The target was a glutaredoxin from Candidatus Woesearchaeota: MTLITLYTTKGCTKCPAAKKLCREVAEETGSGYEEVDLEEHMIEALQRQIASAPTIVINREVAFRSVVPTKQELMSKIKELSR

The starting binder was a nanobody, numbered here sequentially along its chain: DVQLVESGGGLVQAGGSLRLSCAASGFTFSDTNMYWGRQAPGKGREWVSGILAYSGKTAYASSVKGRFTISRDNAKNTLYLQMNNLKPEDTALYYCVKDQYDEYSSYDPGGPPFYWGQGTQVTVSS

Predicted starting complex, target first:
């Protein structure tokens, strides 16, 4: 099962769109979905080389940093990394 | 372009204190998450502390929590690390680190999104 993890912060203007996209794609692909508050998990995020929001991680790989991809881009990346 | 210049390092006895400074230029400092990292001799880099631009929220590695305090002065484009009760284990090259992303930057998923300064040496003797 693929897991989509979205790192977010308060005041992040791109994050509402990222949440909507990730939830929609997770539902359509049968993927798990979780959100991580970067403010509460800062050192752990840094250890995974995550310093900004929105950041989309698929399983253990950082796929998109500081951007909201298109739905097609996200679905393609999930297929690539699920193999 | 982007410059991070650390200062304030030196030789100090265990139990002592130092305050590190990082002068930043070439980017909008007040909008940028900032961090301290360090590298002890013969070891990999490790994260020490961070401070977020939006909320001002701070975090610390467990090894320094309660002893170190990160702060920033946006008017002076300067990041600080106050280090109290220093231990020999704190001996390291200390780096000022910035998030490389802002709202105008291109995204690169292939590498770490950090800019590291040149570092300032802290040596703690027993």
């Amino acid at each position: 099962m693929t897991l989509i993890t979205l790192y977010t912060t308060k005041g992040c203007t791109k994050c509402p769109a990222a949440k909507k996209l990730c939830r929609e794609v997770a539902e359509e692909t049968g993927s798990g979905y979780e959100e991580v508050d970067l403010e509460e998990h800062m050192i752990e995020a840094l250890q995974r080389q995550i310093a900004s929001a929105p950041t989309i991680v698929i399983n253990r790989e950082v796929a998109f940093r500081s951007v909201v991809p298109t739905k097609q881009e996200l679905m393609s990346k999930i297929k690539e990394l699920s193999r | 372009d982007v410059q991070l210049v650390e200062s304030g390092g030196g030789l100090v006895q265990a139990g002592g204190s130092l305050r590190l400074s990082c002068a930043a230029s070439g980017f909008t400092f007040s909008d940028t998450n900032m961090y301290w990292g360090r590298q002890a001799p013969g070891k990999g880099r490790e994260w020490v502390s961070g401070i977020l631009a939006y909320s001002g929220k701070t975090a610390y590695a467990s090894s320094v929590k309660g002893r170190f305090t990160i702060s920033r002065d946006n008017a002076k484009n300067t990041l600080y690390l106050q280090m109290n009760n220093l231990k020999p284990e704190d001996t390291a090259l200390y780096y000022c680190v910035k998030d490389q992303y802002d709202e105008y930057s291109s995204y690169d998923p292939g590498g770490p999104p950090f800019y590291w300064g040149q570092g300032t040496q802290v040596t703690v003797s027993s």

All structures and outcomes described here were computed, and none was measured in an experiment.

The first variant, Y35V in the binder's CDR1, was predicted to leave binding about the same. Y35 had packed against the target's M42, L46 and A51 and hydrogen bonded to the backbone of A51, whereas valine reached only L46. That so much could go at no evident cost suggested that the tyrosine was an imperfect fit for this nonpolar patch. The starting design remained the reference, the best design so far.

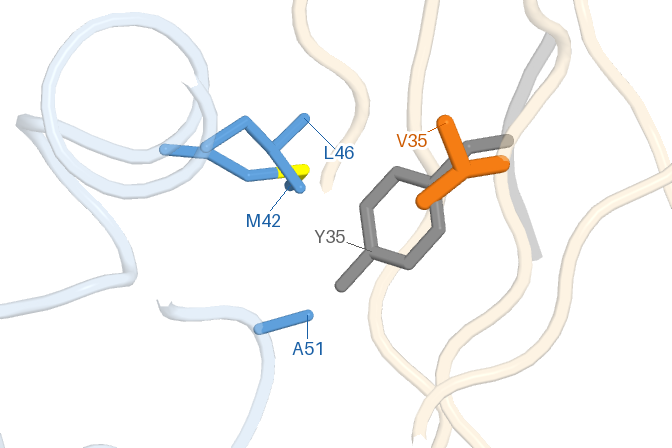
Y35V is shown with the old side chain in gray, the new one in orange and the target's M42, L46 and A51 in blue. Here and below, any dashes link polar atoms that lie close in one sampled model; the description keeps to bonds found in a majority of the models.

Y107I, in CDR3, made no appreciable difference to predicted binding and was not kept. The tyrosine had rested against the target's F64 and V67, and isoleucine retained only F64. An aromatic ring did not appear necessary here.

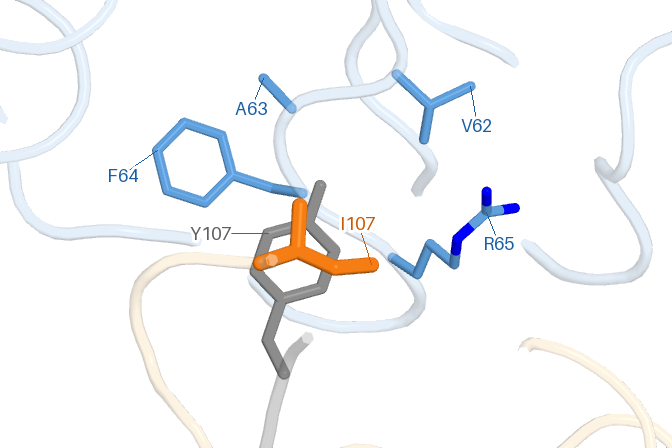
Y107I is shown near the target's V62, A63, F64 and R65, with the old binder superimposed on the new pose.

The CDR2 pair G50F and L52N was predicted to impair binding and was discarded. In the reference, G50 had just grazed the target's M42, while L52 lay against E39 and M42. The variant could not be placed reliably on the target. A phenyl ring may have crowded the space above the glycine, or asparagine may have been a poor partner for methionine, but the two effects could not be separated.

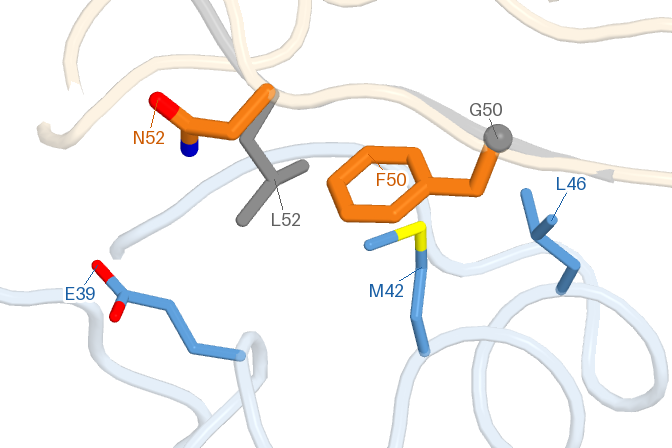
G50F and L52N are shown near the target's E39, M42 and L46, with the variant overlaid on the earlier design's pose.

With D108F in CDR3, predicted binding was essentially unchanged, and the reference stood. Neither aspartate nor phenylalanine made lasting contact with the target, which probably explained why exchanging a charge for a ring mattered so little.

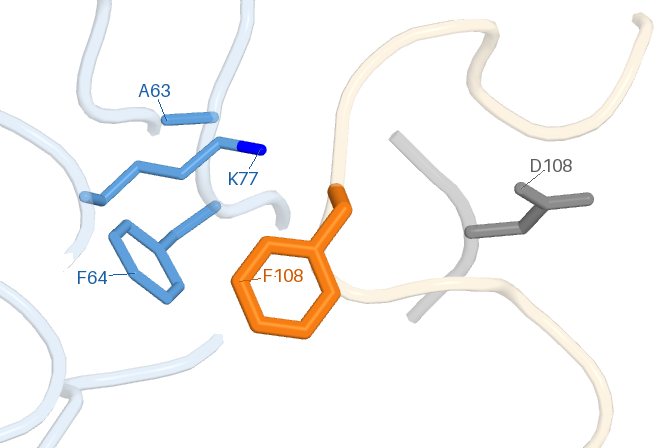
D108F is shown with the target's A63, F64 and K77, the old binder being superimposed on the new pose.

The neighboring mutation P109T was likewise predicted to be neutral and was set aside. Proline had only brushed the target's A63, and threonine made no persistent contact. Neither that touch nor the proline's restraint on the loop seemed important.

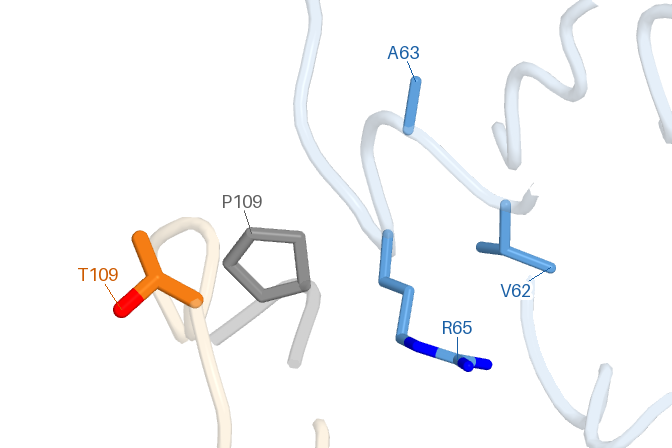
P109T is shown beside the target's V62, A63 and R65.

Combining A59I in CDR2 with Y107N in CDR3 was predicted to impair binding severely. A59 had nestled against the target's helical residues M42 and I43, and Y107 against F64 and V67, but the variant had no dependable pose and was dropped. Isoleucine could have been too bulky for the alanine's place, and asparagine too polar for the tyrosine's. This variant alone could not apportion the blame.

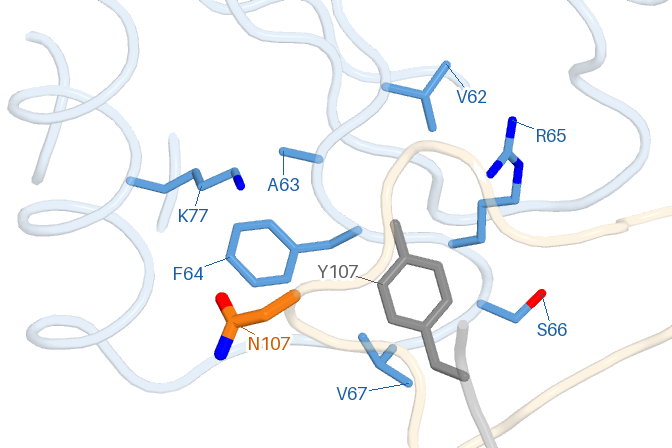
Y107N is shown near the target's F64, R65, S66 and V67, with the variant overlaid on the earlier design's pose.

K57M, in CDR2, was predicted to impair binding and was not adopted. The lysine had packed against the target's E39 and formed a salt bridge with E40. Methionine preserved the packing but had no charge to offer, and a new hydrogen bond from the binder's D99 to the target's S52 evidently did not compensate. A positive charge seemed useful beside these glutamates.

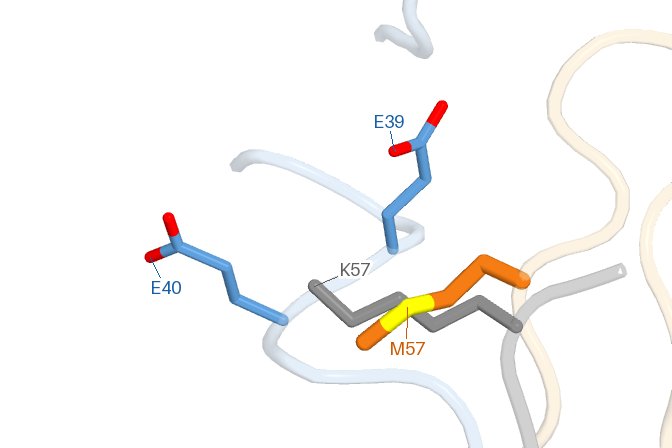
K57M is shown with the target's E39 and E40.

Y35F was predicted to improve binding and became the new reference. Phenylalanine kept the packing against the target's M42, L46 and A51, giving up only the hydrogen bond to the A51 backbone. Burying a hydroxyl means stripping it of water, and here that may have cost more than the bond repaid. This would also account for the valine variant, in which the benefit of losing the hydroxyl could have been canceled by losing the ring.

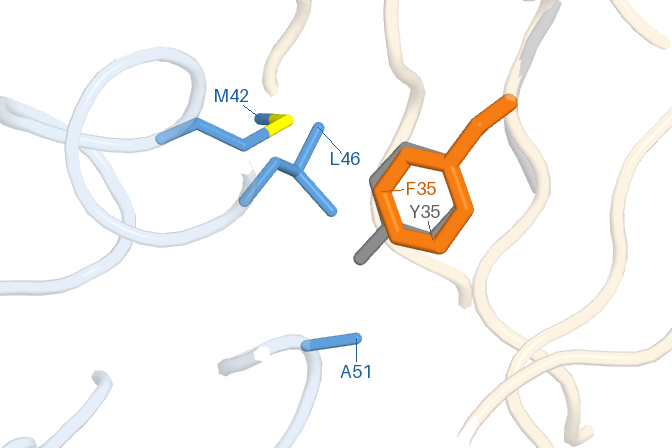
Y35F is shown against the target's M42, L46 and A51.

Predicted binding hardly moved with I51K in the binder's CDR2, so it was not carried forward. Isoleucine and lysine both made only glancing contact with the target's M42, suggesting that this side chain had little part in the interface. Elsewhere, the binder's Y107 lost the packing it had against the target's R65 in the new reference, without apparent penalty.

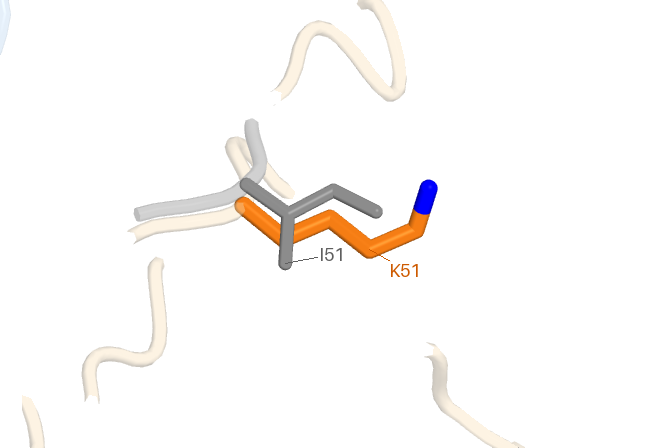
I51K is shown with no target residue near enough to be drawn.

S55H, also in CDR2, was predicted to bind about as well as the reference, which was retained. The serine's hydrogen bond to the target's E39 disappeared, and histidine found no stable partner. The binder's Y54 gained packing against the target's G11, while the binder's Y101 and Y107 came away from S66 and R65, respectively. The serine's bond was either dispensable or offset by this rearrangement.

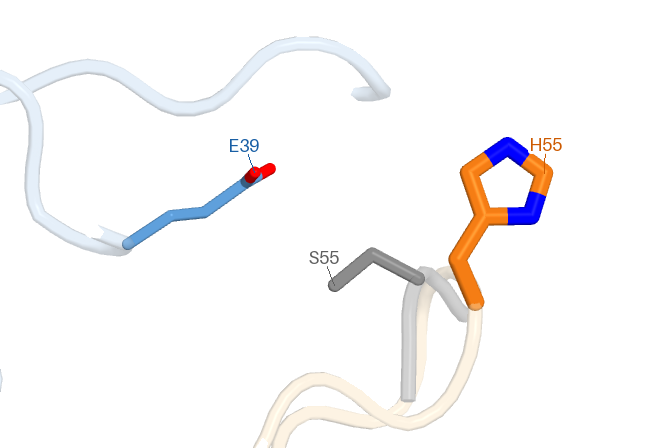
S55H is shown beside the target's E39.

F114N, in CDR3, was predicted to impair binding greatly and was rejected. F114 had packed against the target's L46, Q49 and A51, where a helix gives way to a loop, sharing L46 and A51 with the binder's F35. With asparagine, no credible pose emerged. A small amide probably could not replace a ring that covered the nonpolar center of the site.

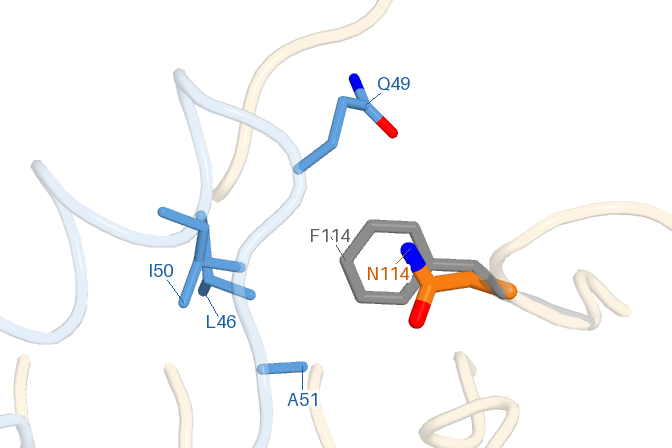
F114N is shown near the target's L46, Q49, I50 and A51, with the variant overlaid on the earlier design's pose.

For A59V, the prediction was a large impairment of binding, and alanine stayed. Its methyl group had fitted against the target's M42 and I43, whereas the valine variant could not be positioned with any certainty. Valine is also nonpolar, so the likely problem was a branched side chain in a very tight space. By extension, isoleucine here might have sufficed to spoil the earlier A59I and Y107N variant.

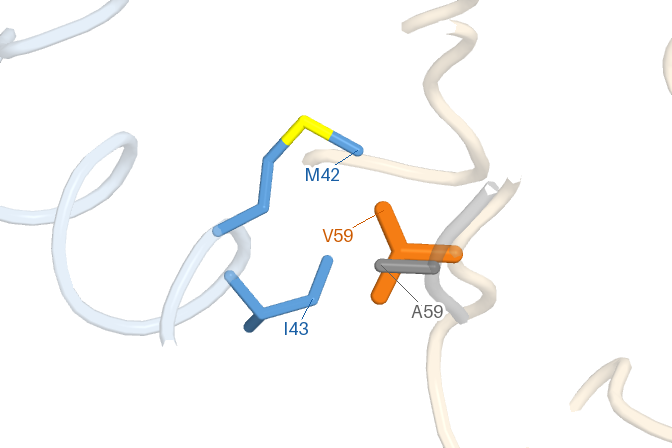
A59V is shown with the target's M42 and I43.

The reversion F35Y, made together with Y101W in CDR3, was predicted to impair binding substantially, and neither was kept. Y35 recovered its hydrogen bond to the backbone of the target's A51 and packed as before. Y101 had lain against the target's R65 and S66, but tryptophan held only R65, and the binder's Y107 lost its own packing on R65. Restoring the hydroxyl presumably undid the earlier gain, and the larger indole may have added to the cost.

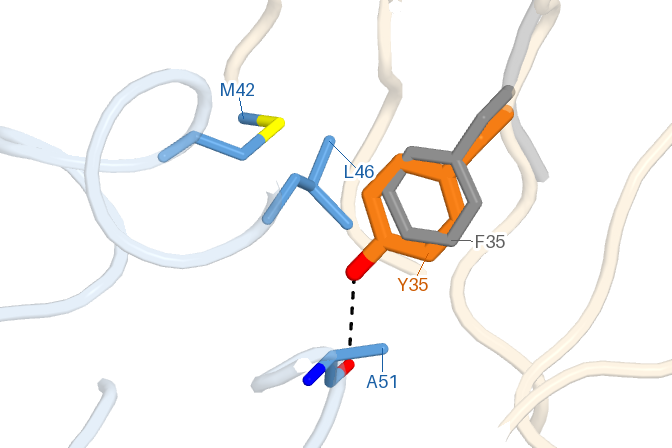
F35Y is shown against the target's M42, L46 and A51.

S105K in CDR3 had no clear effect on predicted binding and was left behind. Serine had skimmed the target's K14 and S66, while lysine made no sustained contact, so the position looked peripheral. The binder's Y107 again slipped off the target's R65 without evident consequence.

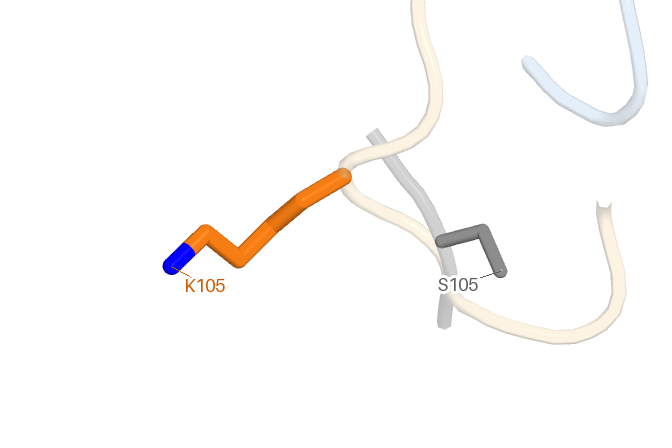
S105K is shown with the old binder superimposed on the new pose and no target residue close enough to draw.

L52M was predicted to improve binding, and it joined F35 in the reference. Leucine had packed against the target's E39 and M42, and methionine kept both while also reaching L38. Its longer, unbranched side chain probably followed this helical surface more closely. The gain came even though the binder's Y101 no longer packed against the target's S66, nor Y107 against R65.

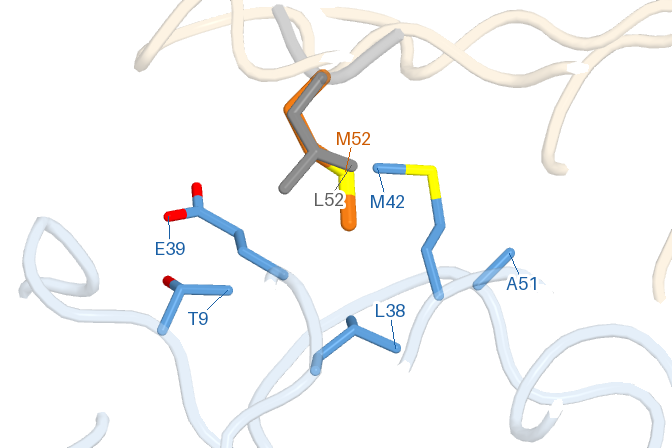
L52M is shown among the target's T9, L38, E39, M42 and A51.

Y104D, in CDR3, was predicted neither to improve nor to impair binding appreciably, and was not retained. The tyrosine had made no consistent contact, and aspartate only grazed the target's K14. The opposite charges formed no salt bridge in the model.

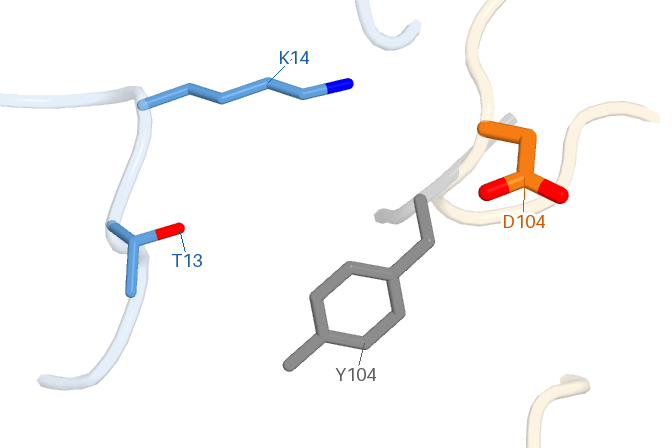
Y104D is shown near the target's T13 and K14.

A variant carrying A59I and F114T was predicted to impair binding sharply and was abandoned. It altered both the alanine against the target's M42 and I43 and the ring against L46, Q49 and A51, and it yielded no trustworthy pose. Either mutation could have been enough, given the earlier single mutations A59V and F114N.

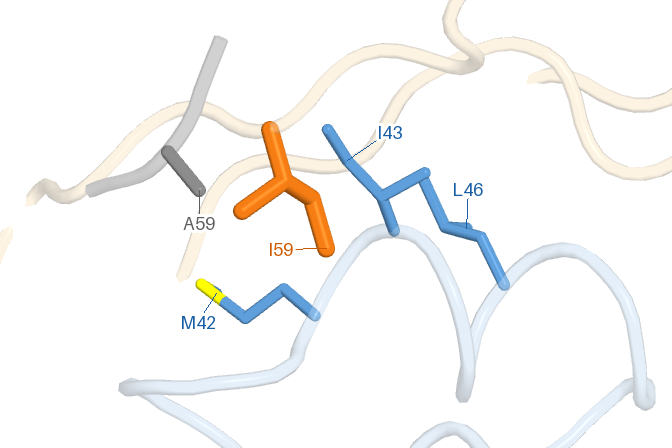
A59I is shown with the target's M42, I43 and L46.

Together, Y107V and G111L in CDR3 were predicted to improve binding, and both entered the reference. By then Y107 only brushed the target's R65 and V67, and G111 made no regular contact. Neither new side chain engaged the target steadily, so the contacts did not explain the gain. A change in the loop's preferred shape was possible, but neither mutation could be credited individually.

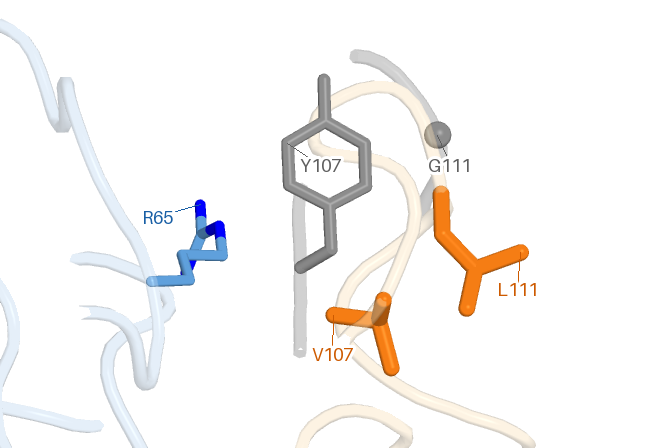
Y107V and G111L are shown with the target's R65.

F35W was predicted to impair binding heavily, so phenylalanine remained. In this reference F35 packed against the target's L46 and A51, and tryptophan touched the same residues, leaving the loss unexplained by contacts alone. The indole may have been too large, or its polar NH awkward to bury, which would fit the preference for phenylalanine over tyrosine.

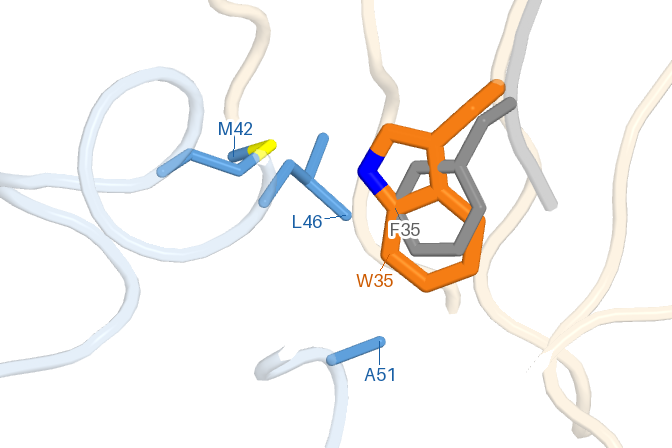
F35W is shown against the target's M42, L46 and A51.

The best design overall carried Y35F, L52M, Y107V and G111L. It was predicted to bind far better than the starting nanobody, and its interface was modelled with confidence.

Its sequence was: DVQLVESGGGLVQAGGSLRLSCAASGFTFSDTNMFWGRQAPGKGREWVSGIMAYSGKTAYASSVKGRFTISRDNAKNTLYLQMNNLKPEDTALYYCVKDQYDEYSSVDPGLPPFYWGQGTQVTVSS

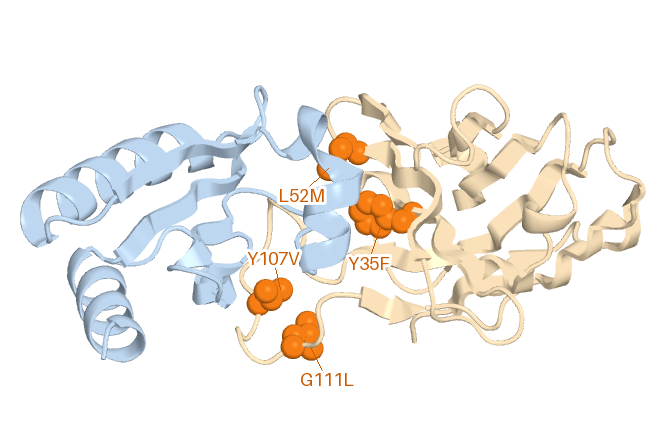
The whole final complex is shown with the target in pale blue, the binder in pale orange and the side chains that differ from the start as orange spheres.

Taken together, the predictions favored close nonpolar packing over the target's helical surface from L38 to Q47 and the loop at Q49 to A51. At the center, the binder's F35 and F114 covered the target's L46 and A51, and phenylalanine was the best residue tried at both positions. On the same helical surface, the models preferred a flexible methionine at binder position 52, against the target's L38, E39 and M42, and a small alanine at 59, against M42 and I43. The binder's framework residue W47 packed against the target's L46 and Q47 and hydrogen bonded to the L46 backbone, and its N33 bonded to the A51 backbone, although neither was tested by mutation.

Around this core, lysine was favored over methionine at binder position 57, beside the target's E39 and E40, even though the salt bridge was absent from the final model. The binder's Y101 and P113 lay against the target's R65, its D99 packed on A51, and backbone hydrogen bonds linked its Y101 and E103 to the target's S52 and K14, respectively. The single mutations tried at binder positions 51, 55, 104, 105 and 107 to 109 were tolerated without gain, and V107 and L111 were supported only as a pair. The predictions argued against branched side chains at binder position 59, small polar ones at 114, and either a hydroxyl or a larger ring at 35.